Side-chain changes in a nanobody modelled against a diatom Tim10-like protein

The target is a Tim10-like domain-containing protein from the diatoms (Bacillariophyta), and the sequence used here may be a single domain of it. Its binding site is mostly helical, combining the amino-terminal region with a long stretch of the second half of the chain. The binder is a nanobody of 121 residues. None of these binders has been made or assayed, and all structures and outcomes are computed predictions.

Target sequence: MASAAIQAQANALNAKMEGEASKMLDEVERVWMRKVAKQSFACAVKCYDKAGTSGPAESLEACTRSCQAPYQQSSNLVQQEVAQFQNRLNRNMQECQEKARDMIRPGTENDSYAMSKVETALITCMEKQVNEHIKLLNPMKERITSVLKNYQ

Starting nanobody: QVQLVESGGGSVQAGGSLRLSCAASGYSFFFFDTAWFRQAPGKGDERVAVINPTGTSTNYADSVKGRFTISQDNAKNTVYLQMNSLKPEDTALYYCASVVLLDDIELPFNWGQGTQVTVSS

The predicted pose of the binder on its target:
């Protein structure tokens, strides 16, 4: 088992990364996505005004579907950005694991000093990756919001 | 603080199926592999399945290959273990853990209390 101190450090790094990413994504949802959603609903109201009680059902459905396109595109963009960020982070964390694995020799698992060095190298690498990826959150937000501004 | 909570255990007849869930609080991005372990009475822990953070790589113990499937739903921060064609020897306490695997060396970082699975003949 990893030492209790290393377990605590790894858990704290994970919580830090999640907390910072969630803060940025919450802002995107509250400040930007809600505006796009509101515009989509206002658009749909106009579809019903136009159709009244005599407009064809197919035309009404097509109109309301068209109204939802900006929100769907915005949601897809956010999902793509999150997926790309997650994939990058996971690749770099995998590299940390590979570096730690390269420190393993026959008998390392029975040598507490050697295992302590492996664990420390792992957590130090992970900390660096978390700190670097936190710096990427603002450029990510800027890419998202620059596109979402076009729907206002 | 990360917490892992297992659910979905229970009693089932041989040949039956169960789906276990491993829910992680506070995770939006998985750093670690997630593994399912089982501990039968009087035996040590056996790693039965592992999934990487993106869900693109899985591995299984020989004893469960073809019968168990590990999967994840990142939107719900949940990892699943679908267990089919259950046998009495699958009876064990099943728990999930966040792990780093260095070849044969397992470094668990978090693990839950487990959920009991009992398979009667």
């Amino acid at each position: 088992m990893a030492s209790a101190a290393i377990q605590a450090q790894a858990n704290a790094l994970n919580a830090k990364m999640e907390g910072e990413a969630s803060k940025m994504l919450d802002e995107v949802e509250r400040v930007w996505m809600r505006k796009v959603a509101k515009q989509s609903f206002a658009c749909a109201v106009k579809c019903y005004d136009k159709a009244g009680t005599s407009g064809p059902a197919e035309s009404l459905e097509a109109c309301t579907r068209s109204c939802q396109a900006p929100y769907q595109q915005s949601s897809n963009l956010v999902q793509q950005e999150v997926a790309q960020f997650q994939n990058r982070l996971n690749r770099n964390m995998q590299e940390c694991q590979e570096k730690a694995r390269d420190m393993i020799r026959p008998g390392t698992e029975n040598d507490s000093y050697a295992m302590s060095k492996v664990e420390t190298a792992l957590i130090t690498c992970m900390e660096k990756q978390v700190n670097e990826h936190i710096k990427l959150l603002n450029p990510m937000k800027e890419r998202i919001t620059s596109v979402l501004k076009n729907y206002q | 603080q990360v917490q892992l909570v297992e659910s979905g255990g229970g009693s089932v007849q041989a040949g039956g199926s169960l789906r276990l869930s491993c829910a992680a609080s506070g995770y939006s991005f998985f750093f670690f592999d997630t593994a399912w372990f089982r501990q039968a009475p009087g035996k040590g822990d056996e790693r039965v399945a592992v999934i990487n953070p993106t869900g693109t790589s899985t591995n299984y113990a020989d004893s469960v290959k073809g019968r168990f499937t590990i999967s994840q739903d990142n939107a719900k921060n949940t990892v699943y273990l679908q267990m089919n064609s259950l046998k009495p020897e699958d009876t064990a306490l099943y728990y999930c853990a966040s792990v780093v695997l260095l070849d044969d060396i397992e470094l668990p970082f978090n693990w839950g209390q487990g959920t009991q699975v009992t398979v009667s003949s």

Residues are numbered sequentially along each chain, without an antibody numbering scheme. Of the nanobody's binding loops, CDR1 initially lies against target residues including Asn14, Met17 and Met126, CDR2 meets target Asn90, and CDR3 reaches both the target's amino terminus and the region around its Arg101. Every change is made in the nanobody and compared with the best design so far.

The first trial, p.Pro108Lys in CDR3, ranks higher than the starting design. Proline rests against target Met1, whereas lysine forms a backbone-to-backbone hydrogen bond with target Ala2. Nanobody Leu107 also gains contact with target Glu119. Proline has no amide hydrogen and restricts the chain, so the benefit may come from freeing the backbone. Lys108 is carried forward.

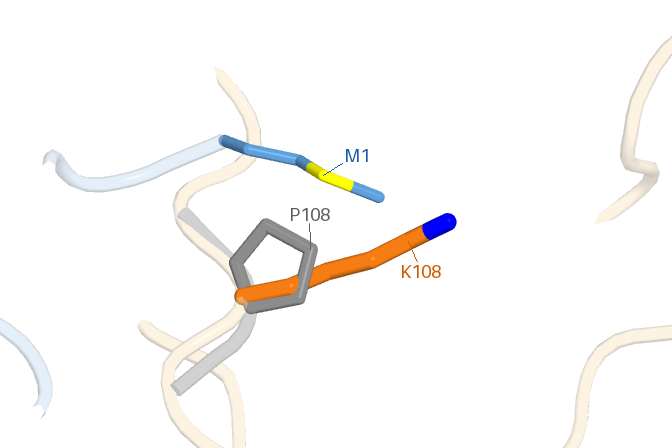
The p.Pro108Lys change beside target Met1, with the old side chain in gray, the new one in orange and the target in blue. Each close-up shows one of several predicted models, with close polar atoms joined by dashes; the text goes by what most predictions agree on, which may be fewer bonds.

At the neighbouring position, p.Leu107Ser ranks far lower. Leucine lies against target Glu119, but with serine the complex cannot be modelled with confidence, so there are no new contacts to interpret. A small polar residue plausibly fails to supply the nonpolar bulk this part of CDR3 needs.

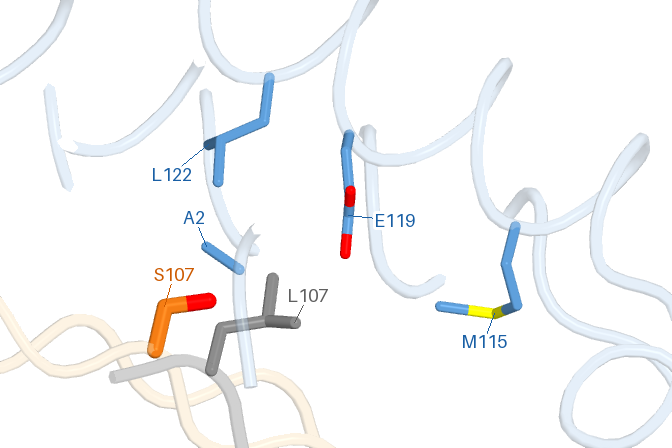
The p.Leu107Ser change with target Ala2, Met115, Glu119 and Leu122.

The change p.Leu102Thr, also in CDR3, is predicted to destabilize the complex greatly. Leucine fits among target Gln97, Ala100, Arg101 and Ile104, and threonine keeps only Arg101. Shorter and more polar, it seems unable to cover a surface formed by nonpolar residues and the carbon stems of polar ones.

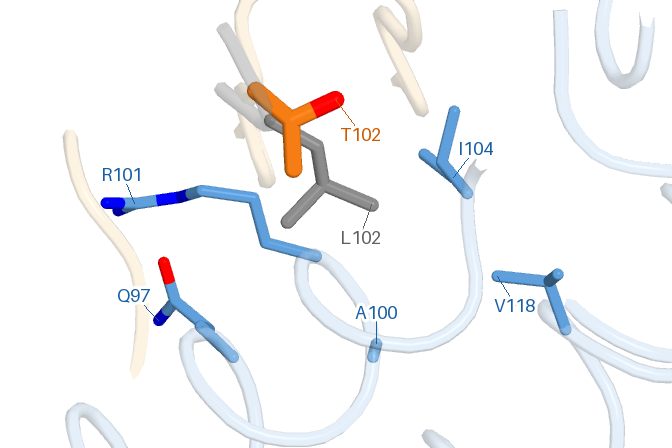
The p.Leu102Thr change with target Gln97, Ala100, Arg101, Ile104 and Val118.

Reversing a CDR3 charge with p.Asp103Arg leaves the ranking about the same. Aspartate forms a salt bridge with target Arg101. Arginine instead pairs with target Asp102, hydrogen-bonds to the backbone of Arg101 and lies along Arg101 and Ile104. Because the target offers both charges here, one set of interactions apparently substitutes for the other. Asp103 is retained.

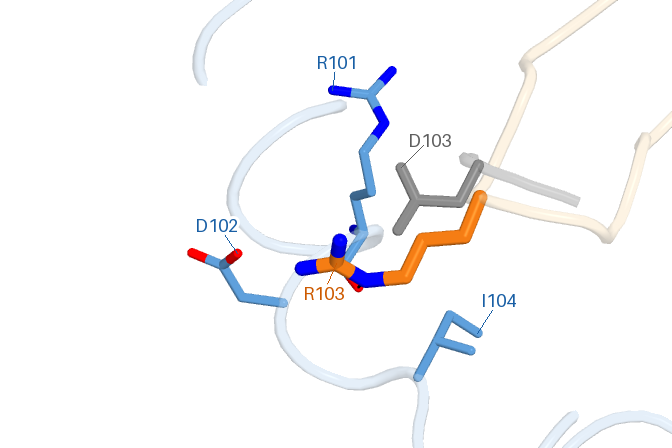
The p.Asp103Arg change with target Arg101, Asp102 and Ile104.

In CDR1, p.Gly26Arg ranks worse. Glycine only grazes target Glu18, and arginine does little more, brushing Glu18 and Ser22 without forming a salt bridge. Nearby contacts rearrange, with nanobody Tyr27 moving from target Asn14 to Ser22. The loop may depend on the backbone freedom of glycine, although the contacts do not settle the cause.

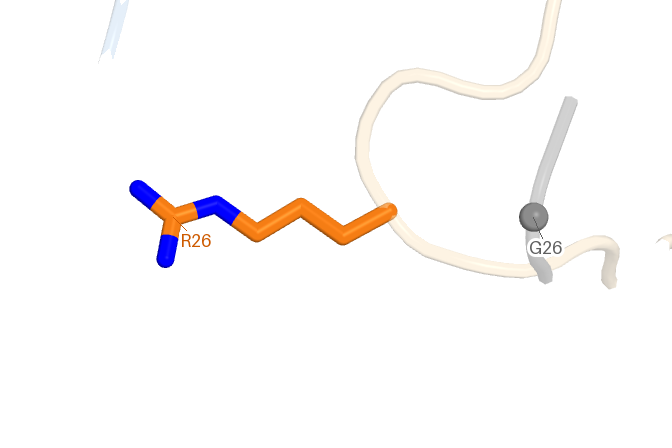
The p.Gly26Arg change, with the old binder superimposed on the new pose and no target residue near enough to draw.

Back in CDR3, p.Leu107Lys ranks much worse. Where leucine simply rests on target Glu119, lysine forms a salt bridge with it and touches target Met1. However, the backbone bond between nanobody Lys108 and target Ala2 disappears. Taken with the serine result, this suggests that position 107 needs a hydrophobic side chain, for which an ion pair does not compensate.

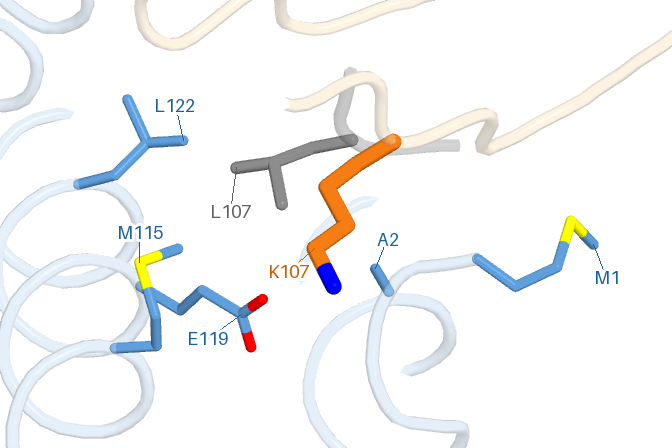
The p.Leu107Lys change with target Met1, Ala2, Met115, Glu119 and Leu122.

The conservative CDR3 change p.Ile105Leu is predicted to destabilize the complex. Isoleucine contacts target Ile104, Glu109 and Met115, and leucine gives up Ile104. The backbone bond from nanobody Lys108 to target Ala2 is lost as well. Since the two residues are isomers, the position of the branch probably matters, either for fit or for the shape of the loop.

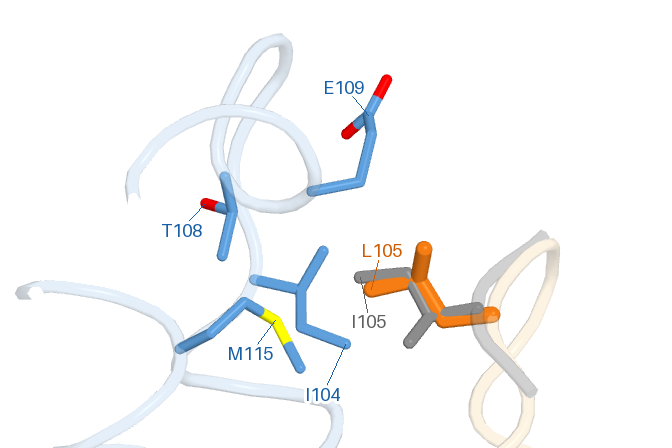
The p.Ile105Leu change with target Ile104, Thr108, Glu109 and Met115.

With p.Leu102Ala, the design ranks far below the best design so far. No reliable binding arrangement emerges once the leucine is cut back to a methyl group. Alanine is nonpolar but presumably too small to span target Gln97, Ala100, Arg101 and Ile104, which suggests that size matters here.

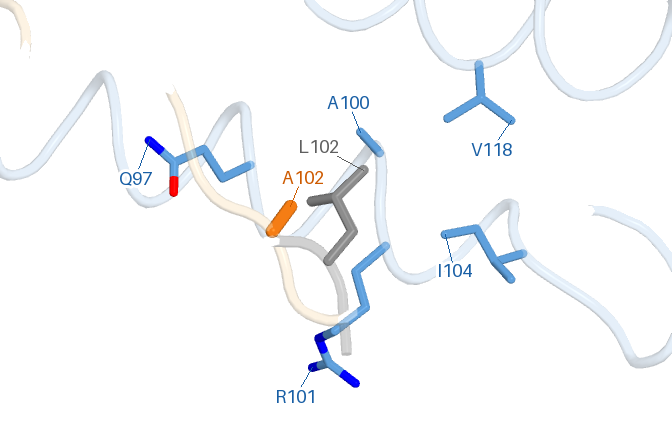
The p.Leu102Ala change with target Gln97, Ala100, Arg101, Ile104 and Val118.

The trial of p.Lys108Trp ranks roughly level with the best design so far. Tryptophan preserves the backbone bond with target Ala2, adds a backbone hydrogen bond to target Gln7 and leans on Met1, without evident benefit. That such different side chains perform alike supports the inference that the earlier gain comes from removing proline. Lys108 stays.

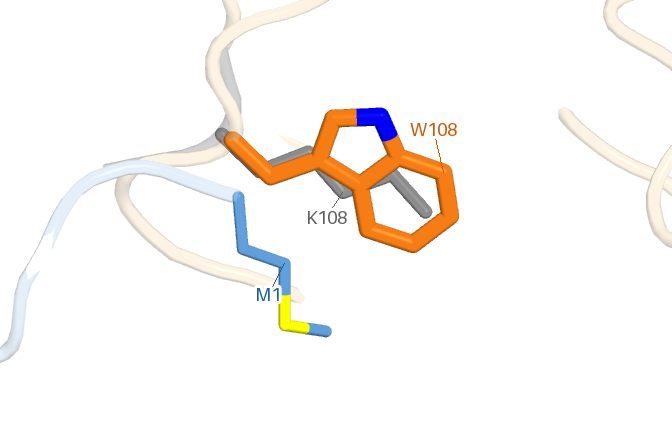
The p.Lys108Trp change beside target Met1.

For p.Leu102Gln, the ranking is much lower. The leucine contacts around target Ala100 and Ile104 give way to a complex whose geometry is too uncertain to read. Glutamine is close to leucine in size but ends in a polar amide. Together, the threonine, alanine and glutamine variants imply a need for both bulk and hydrophobicity.

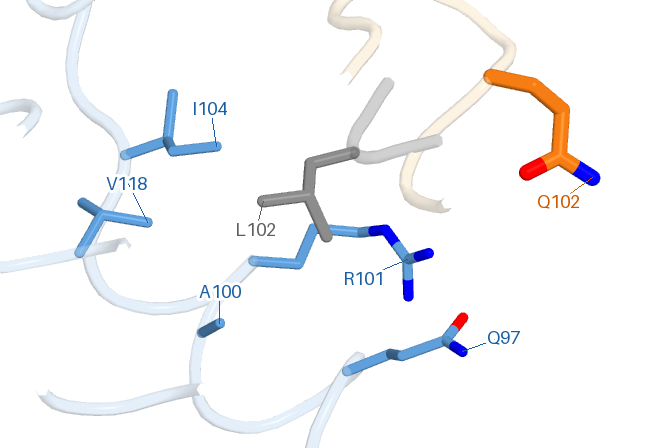
The p.Leu102Gln variant superimposed on the earlier design's pose, with target Gln97, Ala100, Arg101, Ile104 and Val118.

Removing a side chain through p.Asp103Gly ranks lower. The salt bridge to target Arg101 goes, and glycine scarcely reaches that residue. Unlike arginine, it offers nothing in exchange, and it may also loosen CDR3. Position 103 thus appears to benefit from a side chain, whichever charge it carries.

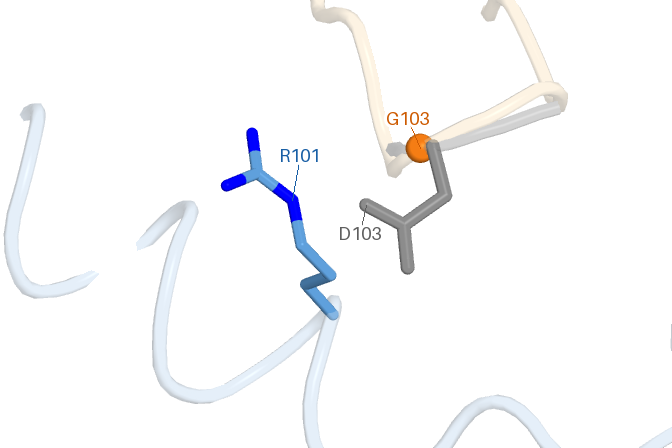
The p.Asp103Gly change beside target Arg101.

Another CDR3 change, p.Leu101Arg, is predicted to destabilize the complex. Both the old and new residues make a backbone hydrogen bond to target Arg101, so the local contacts do not explain the result. Elsewhere, nanobody Thr54 loses target Asn90 and nanobody Leu107 loses target Glu119, hinting at an indirect effect.

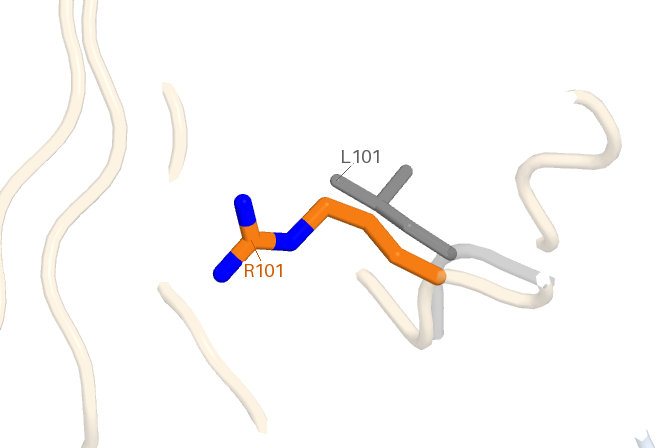
The p.Leu101Arg change, with no target residue near enough to draw.

In CDR1, p.Tyr27His makes no appreciable difference to the ranking. Tyrosine sits against target Asn14, which the smaller histidine ring hardly touches. That contact probably contributes little, and Tyr27 remains in place.

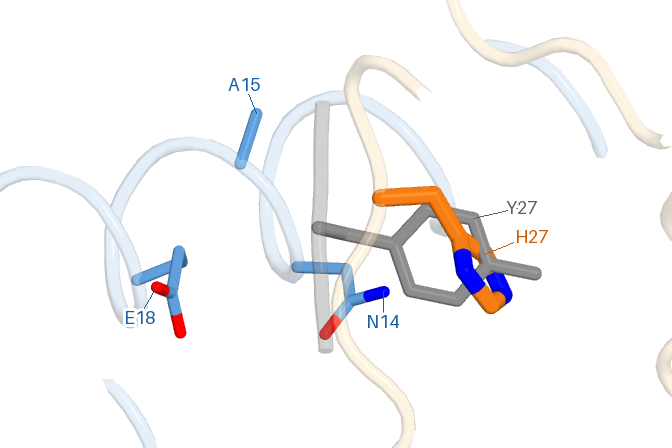
The p.Tyr27His change with target Asn14, Ala15 and Glu18.

In CDR2, p.Pro53Val ranks far higher. Proline contacts target Asn90, while valine meets both Asn90 and Gln94. Nanobody Phe29 also gains target Met17 and Glu18, although nanobody Asp103 and Leu107 lose their packing against target Arg101 and Glu119, respectively. A branched nonpolar residue may fit this helix face better, and removing the proline ring may let the loop settle. The trial cannot separate these explanations. Val53 joins Lys108 in the best design so far.

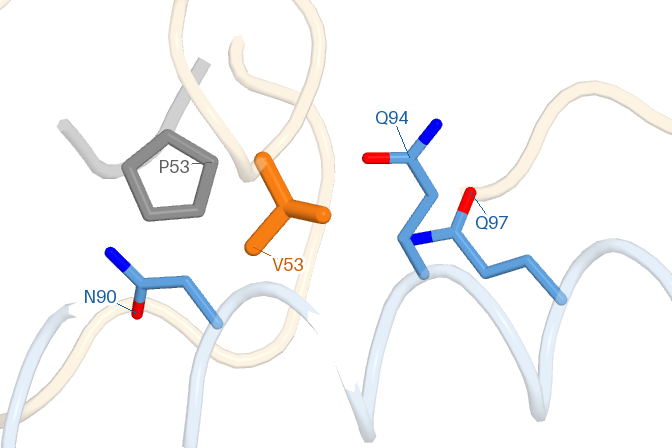
The p.Pro53Val change with target Asn90, Gln94 and Gln97.

On that background, p.Phe32Val in CDR1 ranks much worse. Phenylalanine bridges target Ala10 and Met126, but valine keeps no consistent contact with the target. The nanobody shifts position, and its Phe31 loses target Leu13. The ring's reach seems to help hold the binder in register.

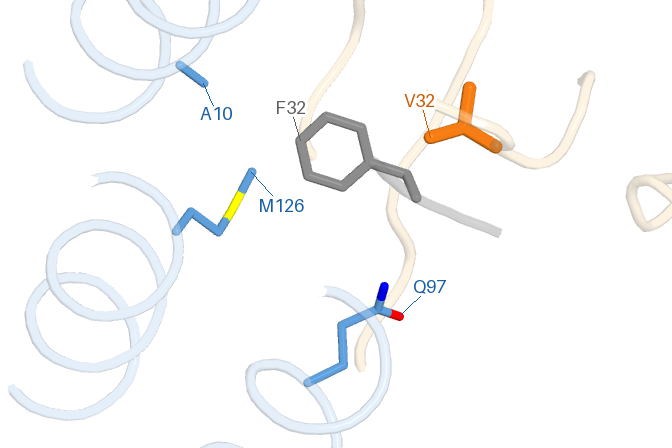
The p.Phe32Val change with target Ala10, Gln97 and Met126.

The adjacent change p.Phe31Val is predicted to destabilize the complex strongly. Phenylalanine nestles among target Leu13, Asn14, Met17, Leu89, Met93, Met126 and Val130, whereas valine retains only Leu89 and Met93. This largely hydrophobic pocket draws on several helical segments, and valine is probably too short to fill it.

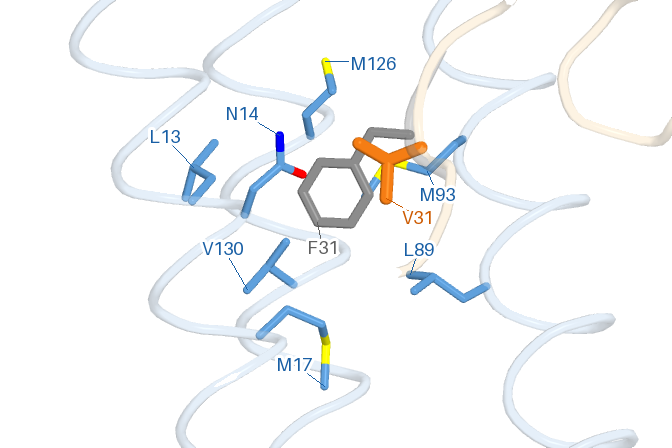
The p.Phe31Val change with target Leu13, Asn14, Met17, Leu89, Met93, Met126 and Val130.

The best design overall carries p.Pro53Val + p.Pro108Lys. It ranks far above the starting nanobody, and its interface is predicted with confidence.

Final nanobody: QVQLVESGGGSVQAGGSLRLSCAASGYSFFFFDTAWFRQAPGKGDERVAVINVTGTSTNYADSVKGRFTISQDNAKNTVYLQMNSLKPEDTALYYCASVVLLDDIELKFNWGQGTQVTVSS

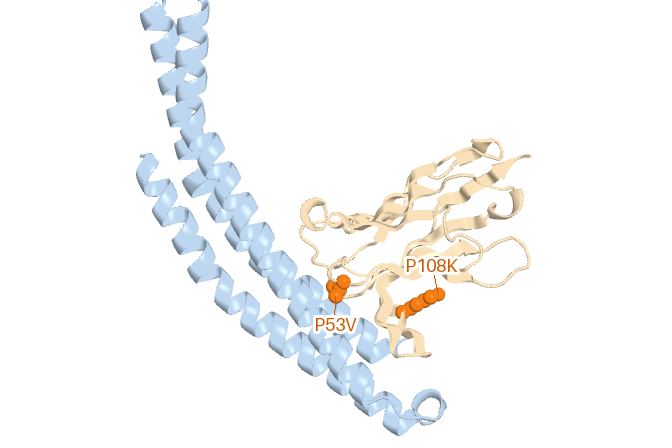
The whole final complex, with the target in pale blue, the nanobody in pale orange and the side chains that differ from the start as orange spheres.

For this target, the predictions favor large, well-fitted hydrophobic side chains at the main contact points. In CDR1, Phe31 fills the pocket around target Met17, Leu89 and Met93, and Phe32 spans target Ala10 and Met126. In CDR3, the preference is for leucine at 102 against target Ala100, Arg101 and Ile104, branched isoleucine at 105 against target Ile104 and Met115, and leucine at 107, which touches target Ala2 in the final model. Nanobody Phe29 and Phe109 also make broad contacts, but their importance is untested.

The predictions also favor valine at 53, facing target Asn90 and Gln94, and a residue at 108 whose backbone can bond with target Ala2, with lysine and tryptophan serving about equally. Position 103 accepts aspartate or arginine, and position 27 accepts tyrosine or histidine. The computed results argue against proline at 53 or 108, glycine at 103, and arginine at 26 or 101. Most strongly, they argue against shrinking Phe31 or Phe32 and against small or polar replacements for Leu102 or Leu107, even where a new salt bridge is available.